The surface this nanobody covers is a stretch of helix and the loop leading into it, on a terminase (or possibly one domain of it) from Alphaproteobacteria. Every structure and binding effect described here is a prediction, however plausible, and none is a measurement.

Target: MTRLSEMPQATQAGILCNDPQFQKFAATKSGFRGGQFTAQAAAEYLRTTCKIKSRRDLNTDTDAQTNFNALQTEFDAWRGKIASQR

Starting nanobody: EVQLVESGGGLVQPGGSLRLSCAASGRPSNVLMMGWYRQAPGKGRELVAGIFVRSGATGYADSVKGRFTISRDNAKNTLYLQMNSLRPEDTAVYYCAFPKGPISTSTSDDYRYWGQGTLVTVSS

The two are predicted to dock like this:
């Protein structure tokens, strides 16, 4: 397994919370300019944004899945992935 | 219902320290994060420190990281901001804030309870 998008969304969320770039993104989106969250704070940010109590809800709750997809799109844009092209 | 009262501001020399307190007269349901904001003259409010209610995990703006520490005393329903190594750039009115409901990613002032603020002046 090499691509995040190929995993169940609950697994993707777990990987994101430990990703230093996502931790910086989460801190920035929470208003902390130049900050970086711990994995624990990033996980609370993710749960709040997706309006869930547990990451496992991403595997079954369609509203949560929509929120998570939007979150990933925002993170990809922030990381410059979409704008970073040849 | 929540009423917030900040205190501890004052005049201090560069390199000095201050400890701000925020006394709350209640706790909003589903509060996920409490924060300290500041507003310098002619500028918008900025979030400088936050603490997640459930886990106690903290976050800081880069400009204050390593110098400011947010903490809380749940028994006293009080939020603190310890400010060390103060700089003239830290001069601002400092506000504590609690969201009116669950924080979802909002940085908008419209979604938070605010106190009246406490002035911190850092000057030689």
């Amino acid at each position: 397994m090499t691509r995040l998008s190929e995993m169940p969304q609950a697994t993707q969320a777990g990987i994101l919370c430990n990703d230093p770039q996502f931790q910086k993104f989460a801190a920035t989106k929470s208003g902390f300019r130049g900050g970086q969250f711990t994995a624990q704070a990033a996980a609370e940010y993710l749960r709040t944004t997706c309006k869930i109590k547990s990451r496992r809800d991403l595997n079954t709750d369609t509203d949560a899945q929509t929120n998570f997809n939007a979150l990933q799109t925002e993170f990809d844009a922030w990381r410059g992935k979409i704008a970073s092209q040849r | 219902e929540v009423q917030l009262v900040e205190s501890g501001g004052g005049l201090v020399q560069p390199g000095g320290s201050l400890r701000l307190s925020c006394a709350a007269s209640g706790r909003p349901s589903n509060v996920l994060m409490m924060g300290w904001y500041r507003q310098a003259p002619g500028k918008g409010r900025e979030l400088v420190a936050g603490i997640f209610v459930r886990s106690g995990a903290t976050g800081y703006a880069d400009s204050v990281k390593g110098r400011f520490t947010i903490s809380r005393d749940n028994a006293k329903n009080t939020l603190y901001l310890q400010m060390n190594s103060l700089r003239p750039e830290d001069t601002a009115v400092y506000y504590c804030a609690f969201p009116k409901g669950p924080i979802s990613t909002s940085t908008s002032d419209d979604y938070r309870y605010w106190g009246q603020g406490t002035l911190v002046t850092v000057s030689s």

Numbering runs sequentially along each chain, with no antibody scheme. On the target's helix, binder Leu32 rests against Thr48, Phe52 against Ala41 and Glu44, and Ala57 against Gln40 and Ala41. Binder Arg54 forms a salt bridge with target Glu44, and Ser55 a hydrogen bond. On the target's loop, binder Phe52 reaches Phe37, Leu47 meets Gly31 and Phe32, and Asp62 makes a backbone hydrogen bond with Arg33.

Each step edits the parent sequence, the best design so far, and is judged against it.

## Step 1: p.Pro99Tyr

Were the binder to take on p.Pro99Tyr, the predicted result would be essentially unchanged binding. Neither proline nor tyrosine makes lasting contact with the target from this CDR3 position, so the larger ring seems to add nothing.

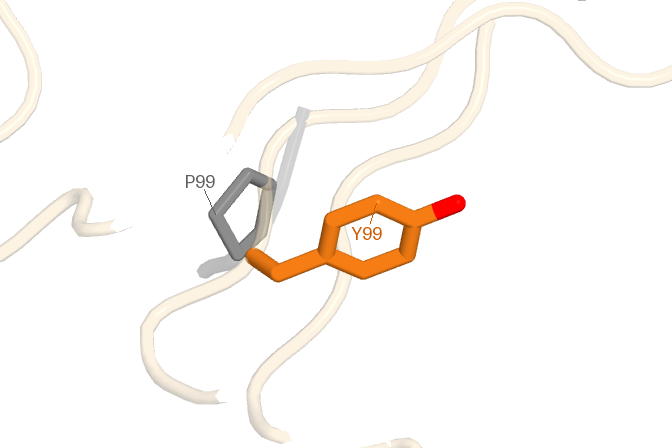
The p.Pro99Tyr edit, with the old side chain gray and the new one orange; target residues, blue in these close-ups, are too distant to appear here. Here and below, any dashes link polar atoms that lie close in one sampled model; the discussion ignores those that don't recur across predictions.

## Step 2: p.Phe52Arg

The edit p.Phe52Arg is likely a setback. In CDR2, the phenylalanine lies against target Phe37, Ala41 and Glu44, whereas the arginine variant cannot be placed reliably. A flexible, charged chain probably substitutes poorly for a flat hydrophobic ring, even with a glutamate nearby.

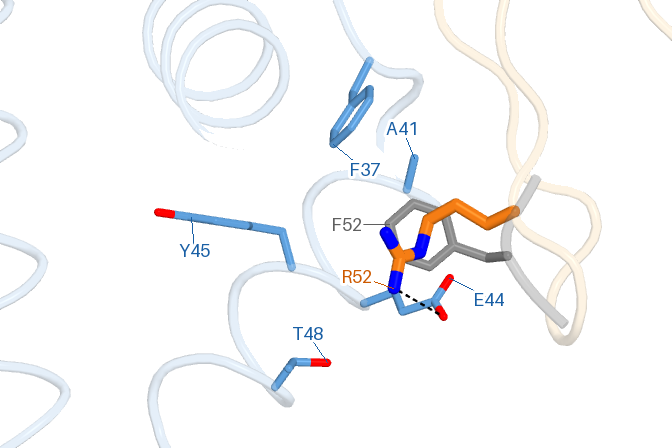
The p.Phe52Arg edit beside target Phe37, Ala41, Glu44, Tyr45 and Thr48.

## Step 3: p.Thr107Met

In the model, p.Thr107Met renders the binder neither more nor less potent. This CDR3 residue goes from grazing target Gly31 to grazing Lys29 and Ser30, apparently too lightly to matter. Binder Ser55 also loses its hydrogen bond to Glu44, at no evident cost.

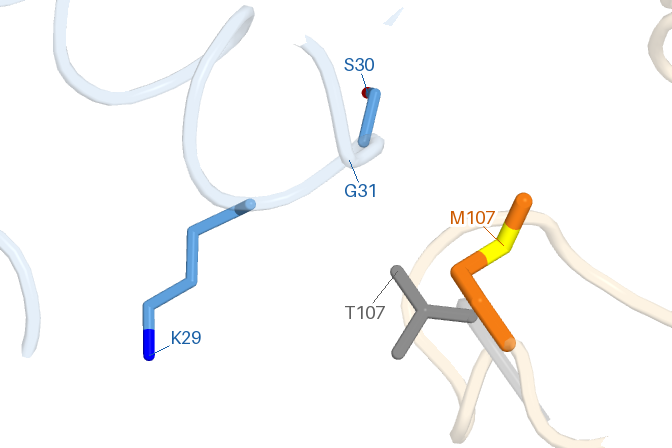
The p.Thr107Met edit near target Lys29, Ser30 and Gly31.

## Step 4: p.Phe52Asn + p.Gly59Glu

For p.Phe52Asn + p.Gly59Glu, the predicted outcome is a loss of affinity. No dependable pose emerges. The pair removes the ring from CDR2 and puts a charge where glycine skims target Phe32 and Phe37. Either could suit this aromatic patch badly.

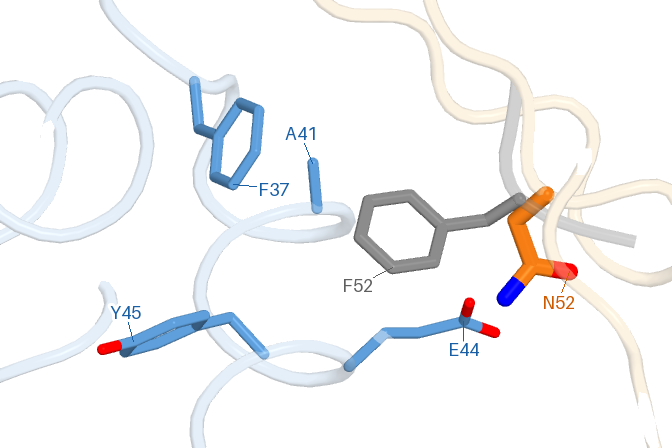
The p.Phe52Asn edit, laid onto the earlier pose, with target Phe37, Ala41, Glu44 and Tyr45.

## Step 5: p.Ile103His + p.Thr107Leu

The mutant p.Ile103His + p.Thr107Leu is classed as affinity-neutral in the prediction. CDR3 position 103 has no stable contact before or after, and position 107 gives up its faint touch on target Gly31. Binder Pro102 settles against target Ser30 without a discernible benefit.

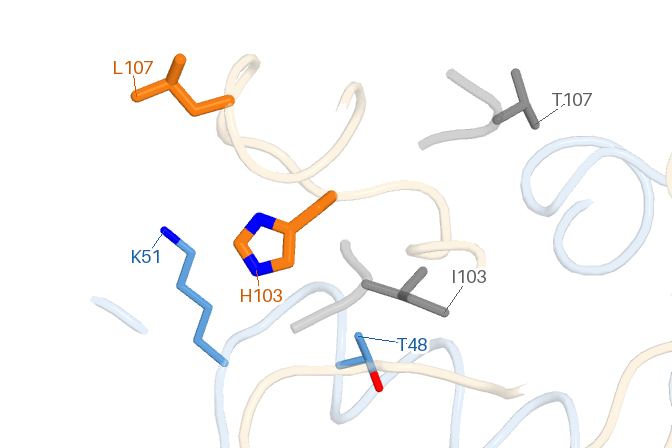
The p.Ile103His + p.Thr107Leu edits, with the old binder laid onto the new pose, near target Thr48 and Lys51.

## Step 6: p.Phe52Ser

The model says p.Phe52Ser weakens the interface, and it finds no convincing placement for the variant. Serine is small and polar, so it presumably leaves bare the surface that phenylalanine covers on target Phe37, Ala41 and Glu44.

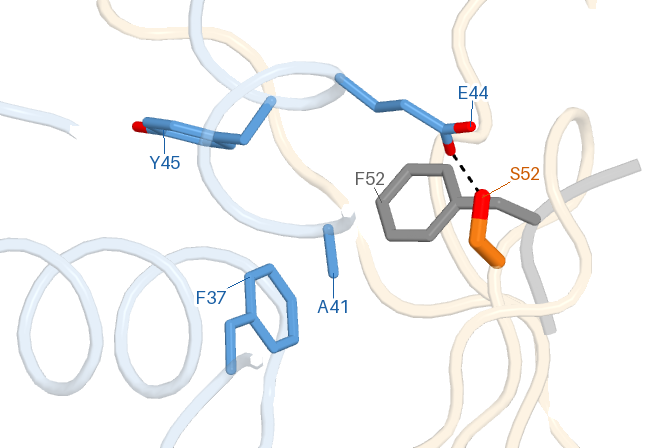
The p.Phe52Ser edit facing target Phe37, Ala41, Glu44 and Tyr45.

## Step 7: p.Arg54Gly + p.Gly59Phe

Were the binder to adopt p.Arg54Gly + p.Gly59Phe, we would expect weaker binding. The pose becomes uncertain. Losing arginine removes the salt bridge to target Glu44, though also a possible repulsion from Arg47, while the new ring may crowd target Phe32 and Phe37. These CDR2 effects cannot be separated.

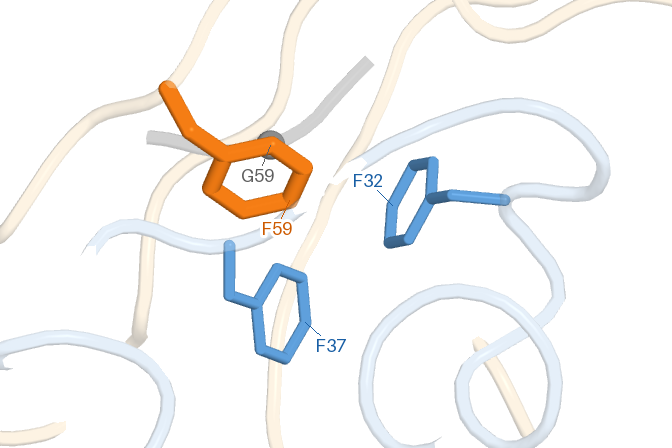
The p.Gly59Phe edit next to target Phe32 and Phe37.

## Step 8: p.Thr107Val

The edit p.Thr107Val is likely a wash. Swapping a hydroxyl for a methyl ends the light touch on target Gly31, and a salt bridge appears elsewhere, between binder Glu46 and target Arg33. Position 107 looks peripheral, and the parent sequence is still the starting design.

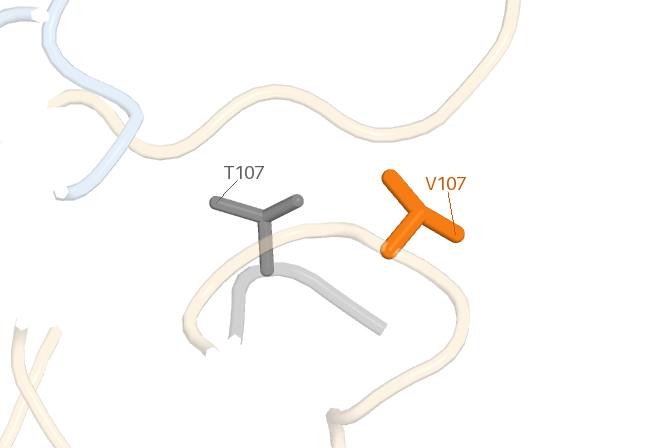
The p.Thr107Val edit, with the old binder laid onto the new pose and no target residue close enough to draw.

## Step 9: p.Gly101Leu + p.Ile103Val

Together, p.Gly101Leu + p.Ile103Val are predicted to render the binder far more potent. Glycine had no steady contact, but leucine reaches from CDR3 to target Ser30. Position 103 still has none, while binder Arg54 now also lies against Glu44. Extra buried surface from leucine is a plausible cause, though neither edit is tested alone. Both enter the parent sequence.

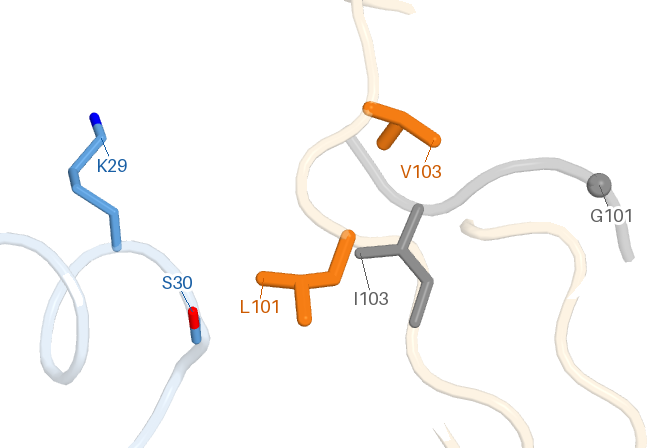
The p.Gly101Leu + p.Ile103Val edits, with the old binder laid onto the new pose, near target Lys29 and Ser30.

## Step 10: p.Ser55Glu + p.Leu101Pro

For p.Ser55Glu + p.Leu101Pro, the forecast is a large loss of affinity, with no trustworthy pose. Serine hydrogen-bonds to target Glu44, which a glutamate would tend to repel. Proline removes the leucine that meets Ser30 and constrains the CDR3 backbone. Either or both may be responsible.

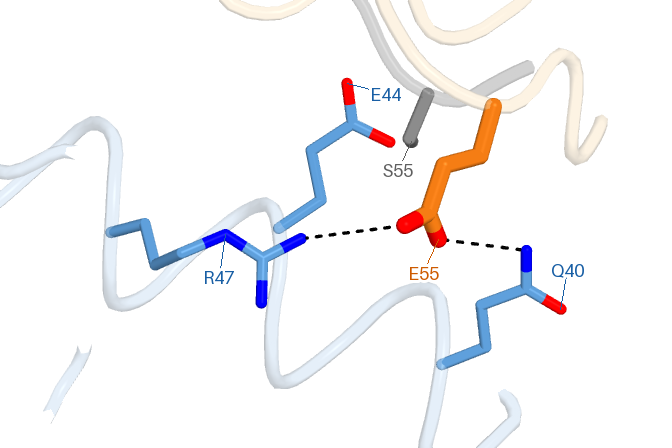
The p.Ser55Glu edit among target Gln40, Glu44 and Arg47.

## Step 11: p.Phe52Met

The mutant p.Phe52Met is computed to be strongly affinity-reducing. In the parent sequence, the ring now touches target Tyr45 as well as Phe37, Ala41 and Glu44; with methionine, the pose is unresolved. Hydrophobicity alone seems insufficient, which suggests that the broad, rigid aromatic shape matters.

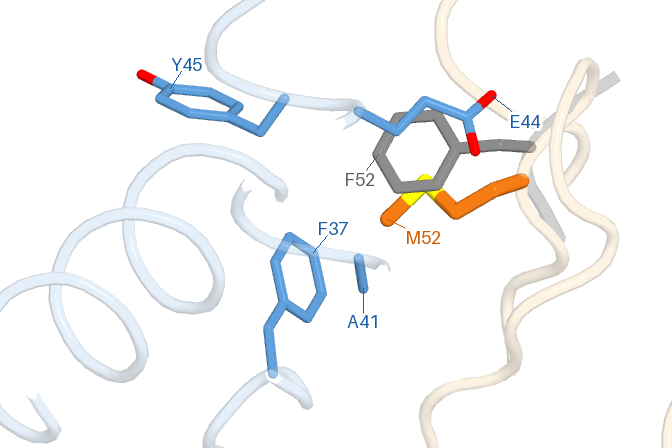
The p.Phe52Met edit with target Phe37, Ala41, Glu44 and Tyr45.

## Step 12: p.Ala57Ile

The model says p.Ala57Ile greatly weakens the interface. This CDR2 alanine sits snugly against target Gln40 and Ala41, and the isoleucine variant has no reliable pose. There is probably too little room against the helix for a larger, branched side chain.

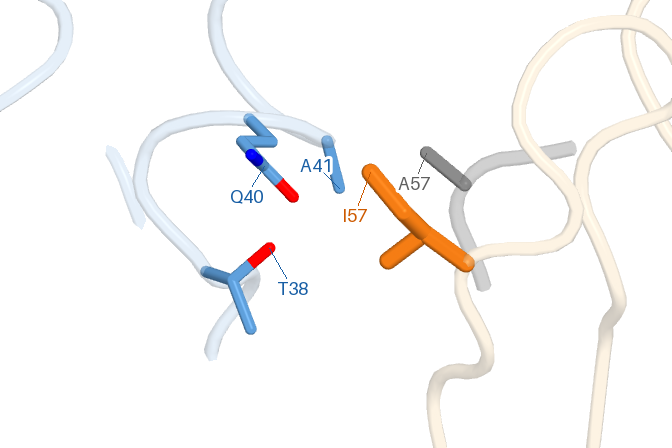
The p.Ala57Ile edit beside target Thr38, Gln40 and Ala41.

## Step 13: p.Leu32Asp

Were the binder to take on p.Leu32Asp, the predicted result would be improved binding. Both leucine and aspartate rest against target Thr48 from CDR1, so the contacts do not explain the gain. A negative charge might suit the neighborhood of target Arg47 and Lys51, but no salt bridge appears. The edit joins the parent sequence.

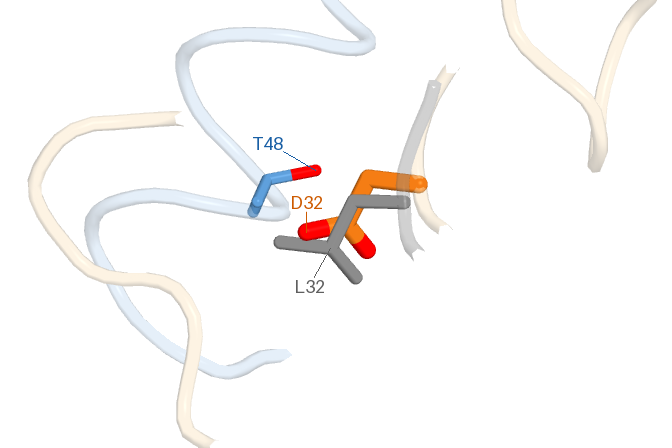
The p.Leu32Asp edit against target Thr48.

## Step 14: p.Asn30Gly + p.Arg112Ala

The pair p.Asn30Gly + p.Arg112Ala is likely a major setback. Neither position, in CDR1 and CDR3 respectively, holds onto the target before or after, and binder Val103 even gains a backbone hydrogen bond to target Lys29. The contacts offer no explanation, though altered loop shape is a possibility.

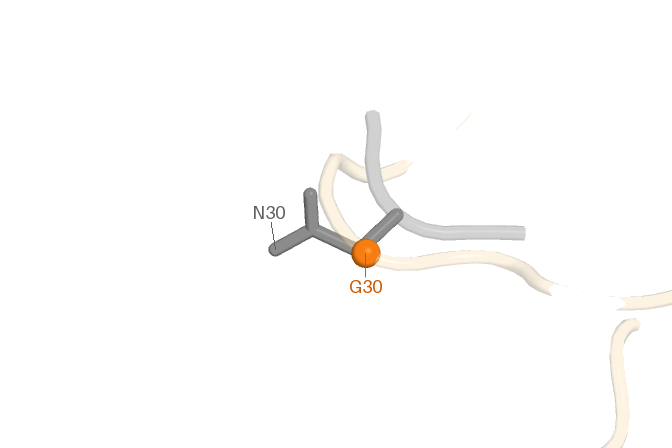
The p.Asn30Gly edit, with no target residue near enough to show.

## Step 15: p.Val53Thr + p.Pro99Tyr

As modelled, p.Val53Thr + p.Pro99Tyr leaves the binder about as potent as before. CDR2 position 53 stays out of contact. Tyr99 now hydrogen-bonds to the backbone of target Ser30, and binder Val103 engages Lys29 and Gly31. However, binder Arg54, Ala57 and Leu101 lose their packing against Glu44, Gln40 and Thr48, respectively. Gains on the loop side may be offset along the helix.

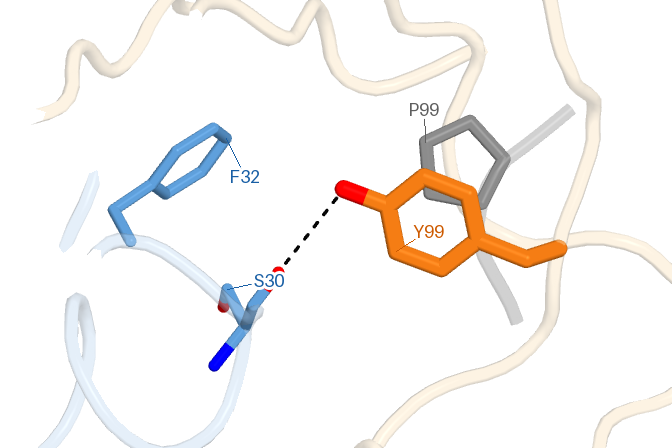
The p.Pro99Tyr edit near target Ser30 and Phe32.

## Step 16: p.Leu101Arg

For p.Leu101Arg, the predicted outcome is lower affinity. In the parent sequence, leucine spans target Ser30 and Thr48, while arginine keeps no lasting contact. This single edit supports a role for position 101, where a charged tip may prefer solvent to lying between uncharged residues.

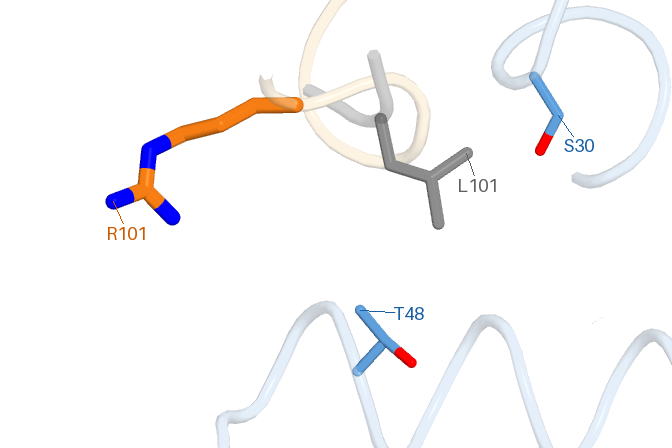
The p.Leu101Arg edit with target Ser30 and Thr48.

## Step 17: p.Ser55Asn + p.Leu101Tyr

The mutant p.Ser55Asn + p.Leu101Tyr is predicted to be affinity-neutral. Asparagine still touches target Glu44 but lacks serine's hydrogen bond. Tyrosine keeps contact with Ser30, adds a hydrogen bond to it, and trades Thr48 for Tyr45, which binder Phe52 no longer reaches. The edits may each be tolerated or may cancel out, and neither is kept.

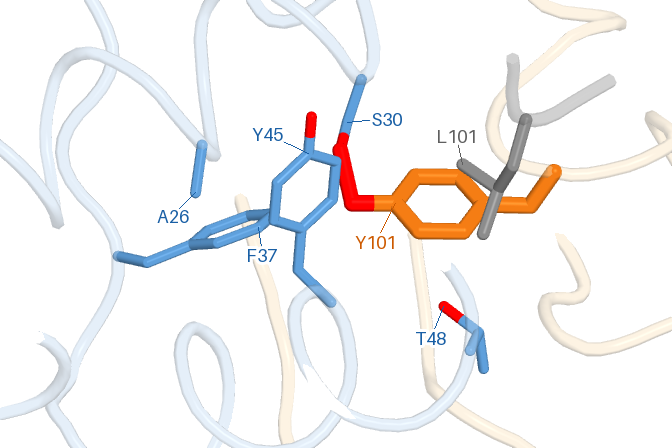
The p.Leu101Tyr edit among target Ala26, Ser30, Phe37, Tyr45 and Thr48.

## What this target wants

The best design carries p.Leu32Asp + p.Gly101Leu + p.Ile103Val. It is predicted to bind far better than the starting nanobody, with moderate confidence in the modelled interface.

Final nanobody: EVQLVESGGGLVQPGGSLRLSCAASGRPSNVDMMGWYRQAPGKGRELVAGIFVRSGATGYADSVKGRFTISRDNAKNTLYLQMNSLRPEDTAVYYCAFPKLPVSTSTSDDYRYWGQGTLVTVSS

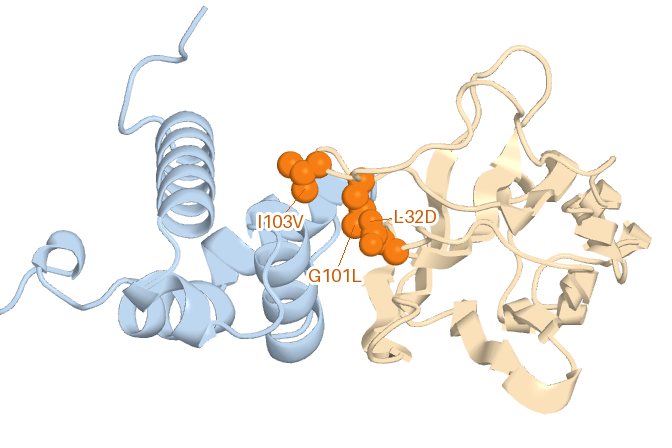
The whole final complex, with the target pale blue, the binder pale orange and the side chains that differ from the start as orange spheres.

The predictions favor a close-fitting CDR2, with phenylalanine at binder position 52 over target Phe37, Ala41, Glu44 and Tyr45, and a small alanine at 57 against Gln40 and Ala41. Binder Arg54 and Ser55 complement target Glu44, although the serine's hydrogen bond appears dispensable. Binder Met33, Leu47 and Asp62 hold the target's loop, but go untested.

At position 101, they favor a sizeable uncharged side chain reaching target Ser30: leucine, or perhaps tyrosine. Aspartate is preferred to leucine at 32, beside target Thr48. Val103 ends up against target Thr49, with its own contribution unknown, while positions 99 and 107 seem tolerant of the substitutions tried.

The predictions argue against replacing the ring at 52, adding bulk at 57 or placing arginine at 101. Larger residues at 59, glutamate at 55, proline at 101 and the removal of Asn30, Arg54 or Arg112 also call for caution, though each fares poorly only as part of a pair.